A phenylalanine on a loop of the target, a phenol degradation protein from Pseudomonadota, offers an aromatic surface in a site otherwise built largely from β-strands. The binder is an 89-residue minibinder. All structures and binding outcomes here are computed, not measured.

Target sequence: MVSGPRLEISTTTLLELNSPNHATRYHSGAVAVLDYLIGYAIDRRVQLGVQGTVLKQFTDDTQAGVKVASDGFRGQSVAIGPQLRVMWGPASGVVVKYQHEFAVRNRPRGDKLWVQFSFPL

Starting binder: GHNELAPLPSVEPPPDDDDPDRLYLVVTFLLYFVDDVPYPEEPFLPKLLNLAGSRVLAFSIRIRIDDDGNIRVRFREHEAPDALLHRYF

Predicted structure:
């Protein structure tokens, strides 16, 4: 197959659904998360990219059937940053992602460094 | 700020496309440099205690375009229970 540069566009959509905590009667609302990557393969082993996350809670938190805070304590976060992927085997490699968070509501805010190794079994 | 490093199941690594049935060991570390915690104190603890009951469903789309303009698309549907815990801390 062609060994030259390649473009990649990848997304992952997550839906989080939560059960109530019966001891506290707190019920977190539903959350949708979109992860994205736009990547460019420099060669067969190395890809550089830009990635990020959009997180949005779309139903209210409740406690004992009552909305939490004036806005339902709905979370929101947007993140963006560089990604590096290095493959040293057919299905083995590492992904390093740096994320800067912004447009944050009702959540911690900061920077994240992710390092993910993959090994075939 | 907070610094956390934990192995978590996370987004799909970019494996070789030739074996869709292959099993993988995936190890993920997170270091989180928290600048701000912009929410009322009172809801924080009860919300944190509720995270243990989360269920996460996910689907992924990967599109690759080679030098000749050939397009390959991969769809994957997966479950990632407790994956969102790290998004709070």
């Amino acid at each position: 197959m062609v060994s030259g540069p390649r473009l990649e566009i990848s997304t992952t959509t997550l839906l989080e659904l939560n059960s109530p905590n019966h001891a506290t009667r707190y019920h977190s609302g539903a959350v949708a998360v979109l992860d994205y990557l736009i990547g460019y393969a420099i060669d067969r082993r190395v890809q550089l990219g830009v990635q990020g996350t959009v997180l949005k809670q779309f139903t209210d938190d409740t406690q004992a059937g009552v909305k939490v805070a004036s806005d339902g304590f709905r979370g929101q976060s947007v993140a963006i940053g560089p990604q590096l992927r290095v493959m040293w085997g057919p299905a083995s490699g590492v992904v390093v992602k740096y994320q800067h968070e912004f447009a944050v509501r009702n959540r911690p805010r900061g920077d994240k460094l992710w390092v993910q190794f993959s090994f075939p079994l | 700020g907070h610094n956390e490093l934990a192995p978590l199941p996370s987004v799909e690594p970019p494996p070789d496309d030739d074996d869709p049935d292959r099993l993988y060991l995936v190890v993920t570390f997170l270091l989180y440099f928290v600048d701000d915690v912009p929410y009322p104190e009172e809801p924080f603890l009860p919300k944190l205690l509720n995270l243990a009951g989360s269920r996460v469903l996910a689907f992924s789309i990967r599109i690759r375009i080679d030098d000749d303009g050939n397009i390959r698309v991969r769809f994957r549907e997966h479950e990632a229970p407790d994956a969102l815990l790290h998004r709070y801390f």

Binder strand 3 pairs backbone to backbone with target D111 to F119, and strand 4 with target L7 to L17. Binder helix 1 lies against target N21, Y26 and that phenylalanine, F73. Every change is to the binder, and each mutant is compared with the baseline, the best design so far.

Relative to the baseline, V27T, L31N and V56L leave the predicted association about the same. Binder positions 27 and 31 keep their backbone hydrogen bonds to target F117 and L113, which may explain why polar side chains are tolerated. L56 touches target E16 but loses L14.

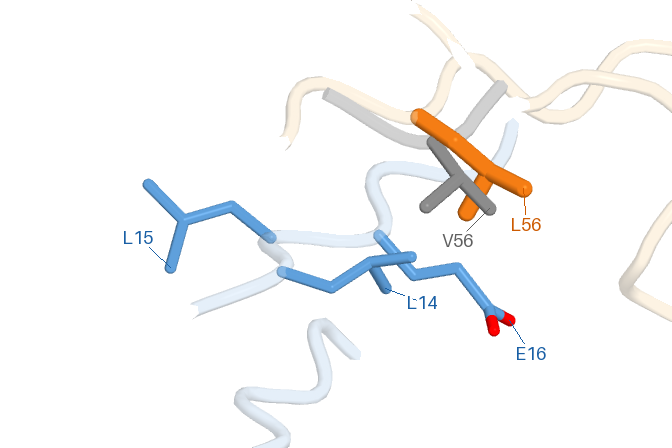
V56L beside target L14, L15 and E16, with the old side chain gray, the new one orange and target residues blue. Each close-up shows one of several predicted models, with close polar atoms joined by dashes; the text counts only contacts that most of the models share.

The mutant bearing L23A, N50Q and R87N is predicted to stick about as well as the baseline. Alanine preserves the loop's contacts with target L121. In helix 1, the longer Q50 reaches the backbone of target S19 instead of N21, while N87 in helix 2 gives up a hydrogen bond to target R107.

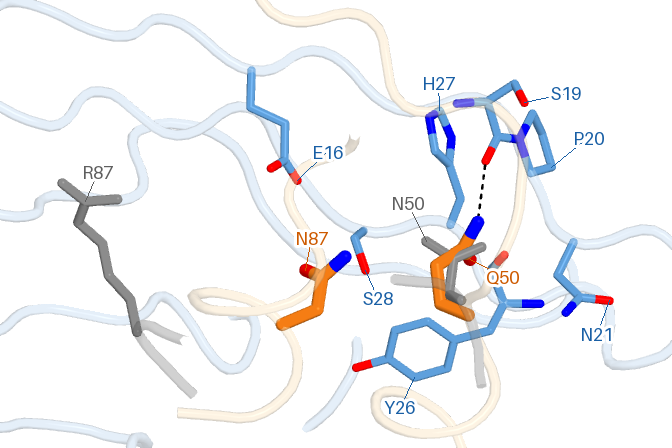
N50Q and R87N near target E16, S19, N21 and Y26.

With T28Y, F29V and Y39L included, the binder is expected to track the baseline closely. On strand 3, Y28 loses threonine's hydrogen bond to target Q116, and the smaller V29 no longer reaches target F117. L39 leaves target F73. None of these side-chain contacts seems indispensable.

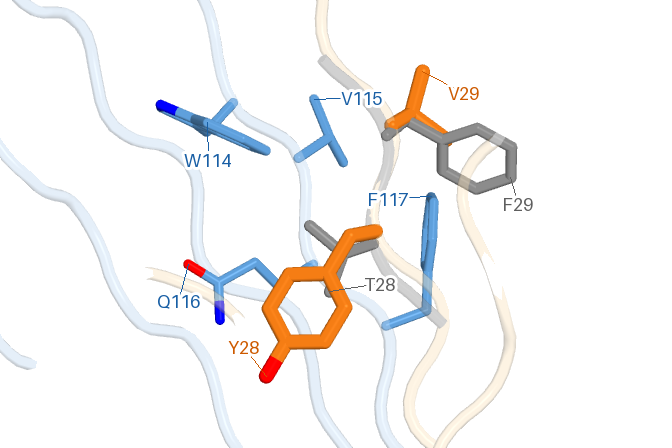
T28Y and F29V opposite target W114 to F117.

For L25F, D36L and L49I, the predicted consequence is little difference in binding. F25 covers target F119 and L121 as leucine did. L36 cannot form aspartate's salt bridge with target R109 but keeps the backbone pairing, and I49 only grazes target N21, losing a hydrogen bond.

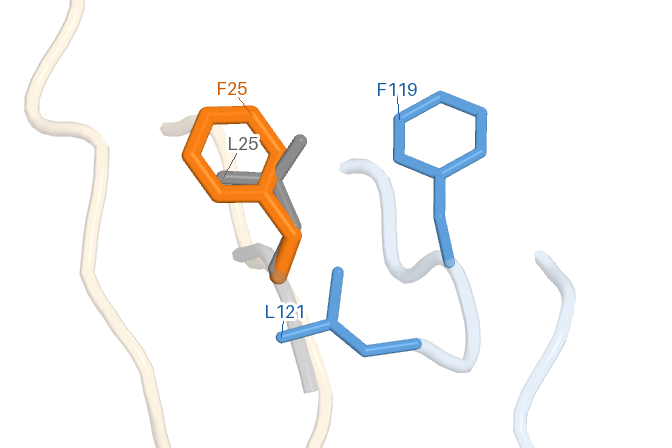
L25F beside target F119 and L121.

Y39R keeps predicted affinity near the baseline. This loop position trades ring contact with target F73 for a salt bridge to target D71 and a hydrogen bond to target N106. Binder E42 now touches F73, so gains and losses may cancel.

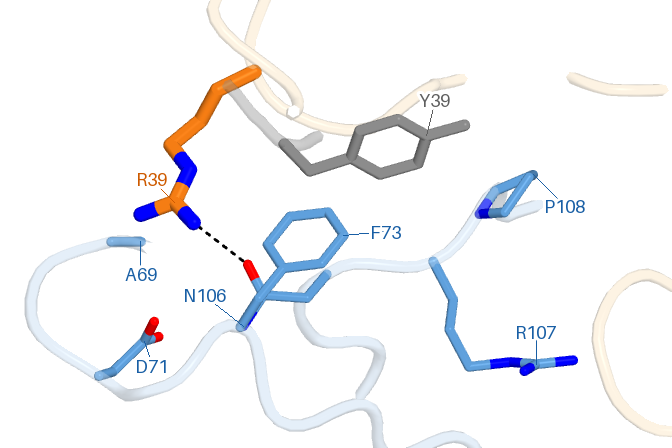
Y39R among target D71, F73 and N106.

Relative to the baseline, R55I strengthens the predicted association and is carried forward. Both residues make the same backbone pairing with target L17, so the local contacts do not explain the gain. β-branched isoleucine favors strands and may steady strand 4. Elsewhere, binder E42 meets target F73 and binder F44 meets target R107.

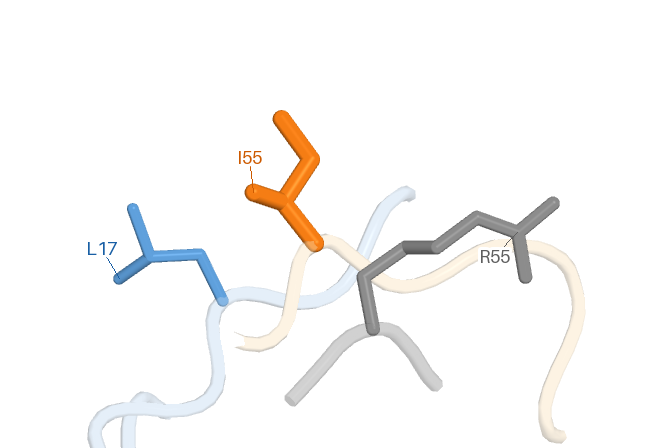
R55I beside target L17.

The mutant bearing D36I, K47M and L85M is predicted to stick less well than the baseline. I36 keeps its contacts with target R109. Binder K47 had lain against target Y26 and F73, hydrogen-bonded to Q57 and formed a salt bridge with D61; uncharged methionine holds none of these. M85 in helix 2 loses target W114, and the whole binder shifts, so the cause is hard to place.

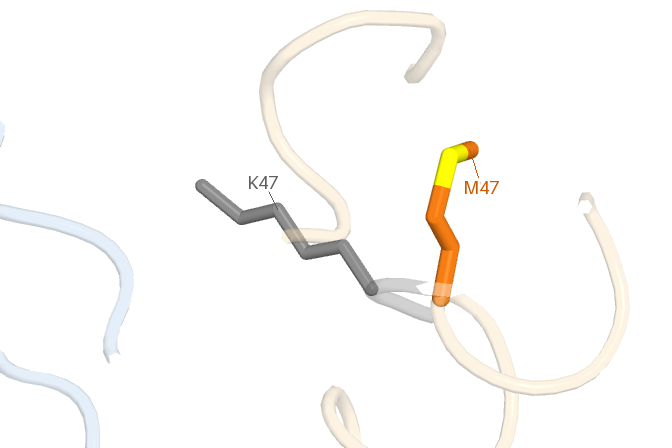
K47M, with the old binder laid onto the new pose and no target residue close enough to draw.

With P43A, N50V and I63E included, the binder is expected to underperform the baseline. A43 still touches target F73. V50 rests against target N21 and Y26 but lacks asparagine's hydrogen bonds to target N21 and T24. E63 loses its backbone pairing with target I9, suggesting that a charge here unsettles strand 4.

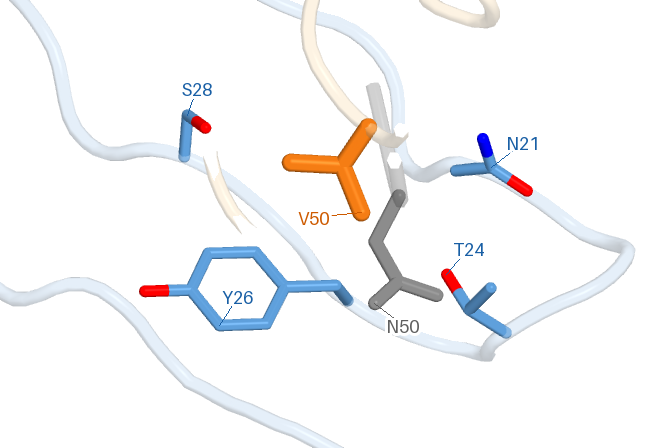
N50V near target N21, T24 and Y26.

For S60T, the prediction is essentially no difference in binding. Threonine retains a hydroxyl, and with it this strand 4 position's hydrogen bond to target T12.

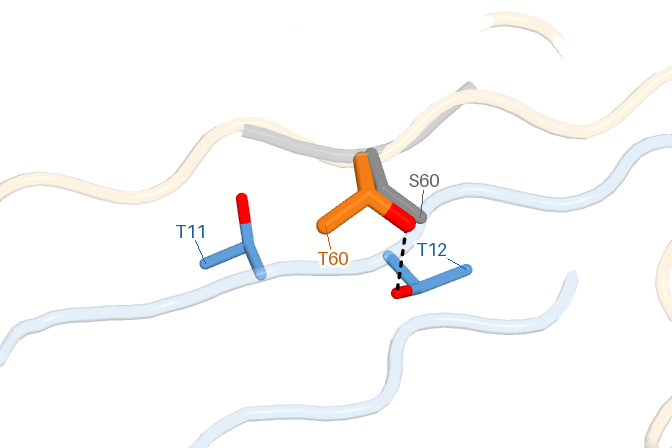
S60T beside target T11 and T12.

L25N, K47M and A58L together keep predicted affinity near the baseline. N25 exchanges contact with target L121 for a hydrogen bond to the backbone of P120, and the larger L58 reaches target L14. M47 again loses the bonds to target Q57 and D61, so that loss can be absorbed, perhaps through the new contacts.

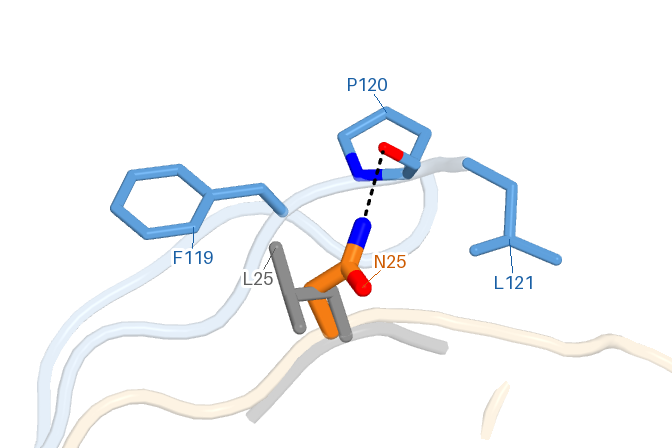
L25N near target F119, P120 and L121.

Relative to the baseline, Y32H, P43L and P46Q strengthen the predicted association, and all are kept. H32 touches less of the target than tyrosine did but preserves the hydrogen bond to E101. L43 stays against target F73. Q46 adds contact with target Y26 and a hydrogen bond to target Q63, where proline had no steady partner. Removing prolines may also help helix 1, though no change is tested alone.

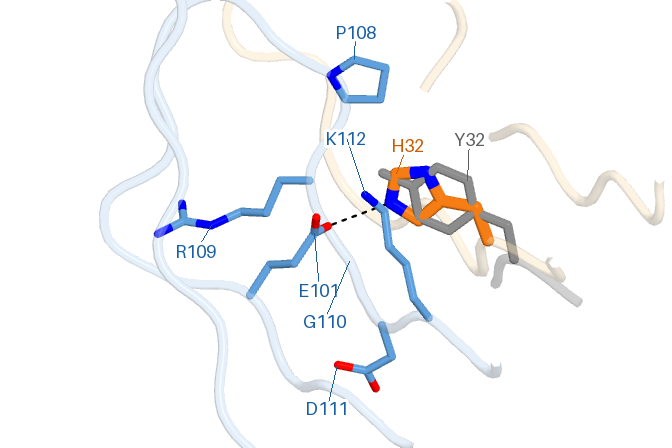
Y32H among target E101, P108 and K112.

The mutant bearing V37R, P38D and D82E is predicted to stick about as well as the baseline. Neither loop residue finds a lasting partner. In helix 2, the longer E82 reaches target W114 and forms a salt bridge with target K97, but binder Q46 loses its bond to target Q63.

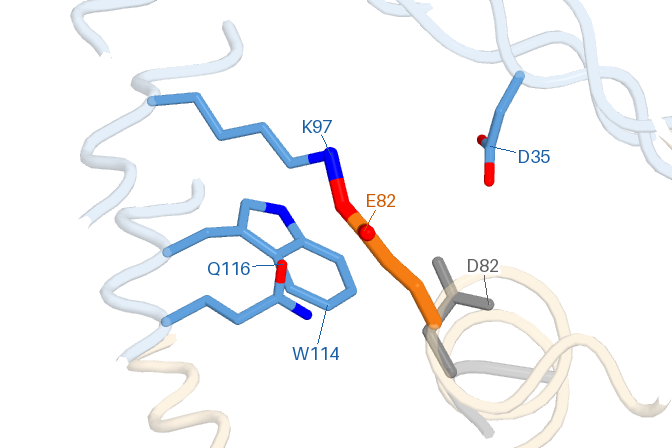
D82E near target K97 and W114.

With P38D, N50D and A80F included, the binder is expected to outbind the baseline, and it becomes the new one. This time D38 touches target R105 and hydrogen-bonds to the backbone of N106, an arginine-rich loop that plausibly suits an acid. D50 retains asparagine's bonds to target N21 and T24 and fits closer against N21. F80 makes no steady target contact, and the credit cannot be divided.

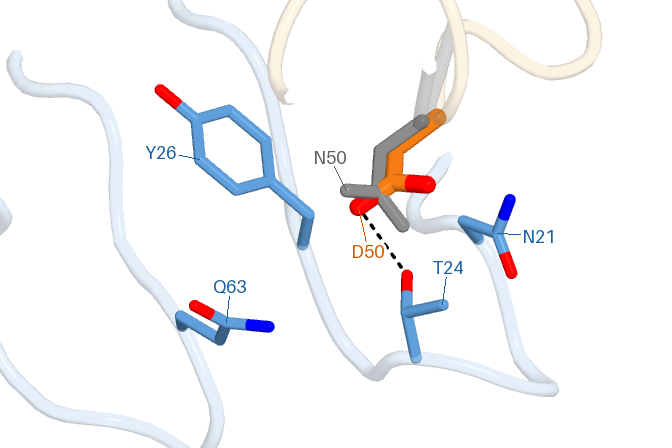
N50D near target N21, T24 and Y26.

For S60T on this baseline, the predicted consequence is again little difference. Serine now only brushes target T11 and T12; threonine restores the hydrogen bond to T12, to no evident benefit.

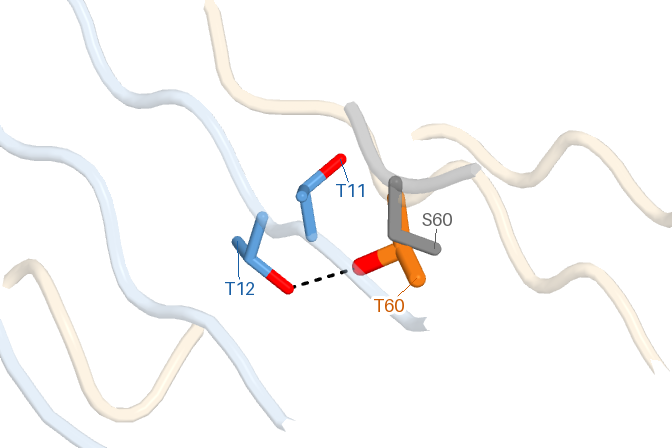
S60T next to target T11 and T12.

F44Y, D50N and I61R lower predicted affinity below the baseline. Y44 keeps phenylalanine's contacts with target F73, R107 and P108, N50 keeps the hydrogen bonds to target N21 and T24, and R61 still pairs with target T11. The contacts explain little, although neighboring binder F59 loses its side-chain contact with target T13, hinting that arginine disturbs strand 4.

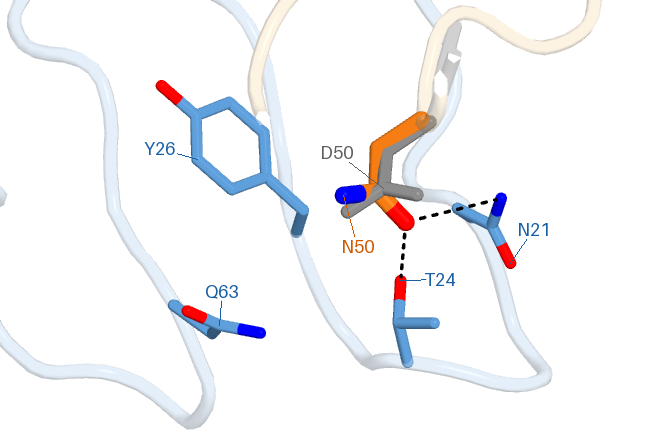
D50N near target N21, T24 and Y26.

Relative to the baseline, K47I, I55V and I61H greatly weaken the predicted association. I47 still touches target Y26 and F73 but cannot bond to Q57 or D61. V55 and H61 keep their backbone pairing with target L17 and T11. Binder D38 and Q46 also lose hydrogen bonds, so the damage appears to spread beyond the changed positions.

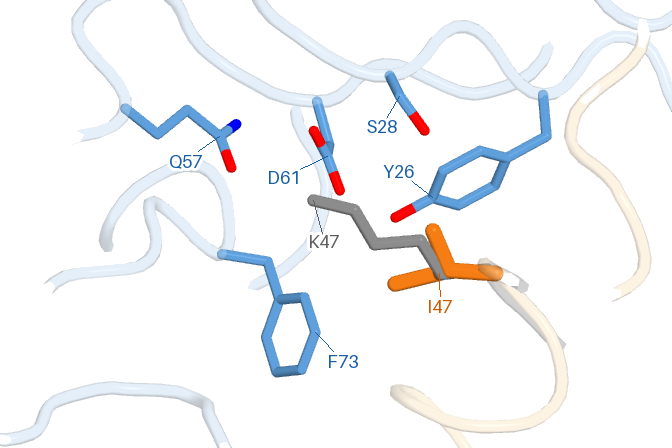
K47I among target Y26, Q57, D61 and F73.

The mutant bearing K47F, D50N and L85E is predicted to stick far less well than the baseline. F47 meets the rings of target Y26 and F73 but forfeits lysine's polar bonds, while N50 keeps its hydrogen bonds. Charged E85 loses leucine's contact with target W114. Both mutants that replace L85 fare worse, but both also replace K47, so these effects cannot be separated.

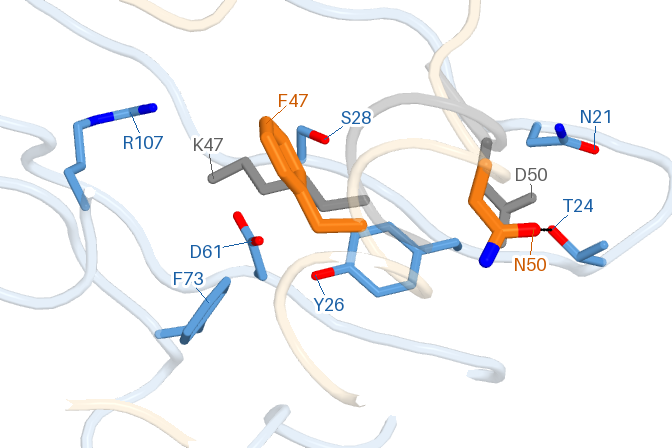
K47F and D50N near target N21, Y26, D61 and F73.

The best design carries R55I, Y32H, P43L, P46Q, P38D, N50D and A80F. It is predicted to bind far better than the start, with a confidently modelled interface.

Final binder: GHNELAPLPSVEPPPDDDDPDRLYLVVTFLLHFVDDVDYPEELFLQKLLDLAGSIVLAFSIRIRIDDDGNIRVRFREHEFPDALLHRYF

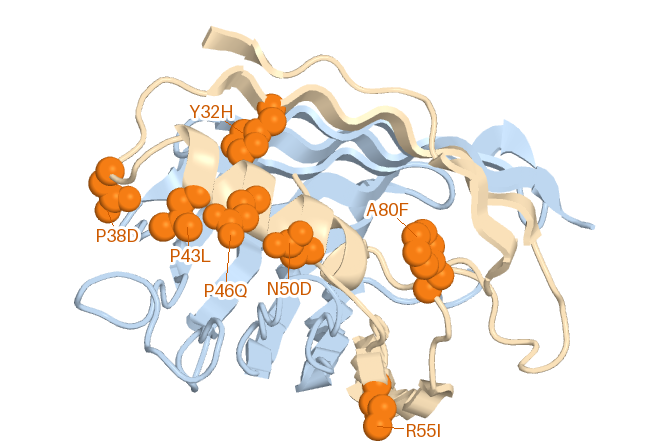
The final complex, with the target pale blue, the binder pale orange and side chains that differ from the start as orange spheres.

The predictions favor a binder that pairs its backbone with both target strand edges. Strand 3 accepts varied side chains, with a hydrogen-bonding ring at binder position 32 facing target E101. Strand 4 does best with isoleucine at 55, an isolated gain over arginine, and probably at 61 and 63, where polar or charged replacements appear only in weaker mutants.

Around target F73, the predictions favor hydrophobic or aromatic side chains at binder positions 39, 43 and 44, although 39 also accepts arginine. Near target Y26 they favor polar ones: glutamine at 46 for target Q63, lysine at 47 for Q57 and D61, and aspartate at 50 for N21 and T24. Aspartate at 38 suits the target's R105 loop, and leucine at 85 suits W114. Nonpolar replacements for binder K47, and replacements for L85, are best avoided, though that evidence comes from combined changes. An extra salt bridge or hydrogen bond does not by itself promise better predicted binding.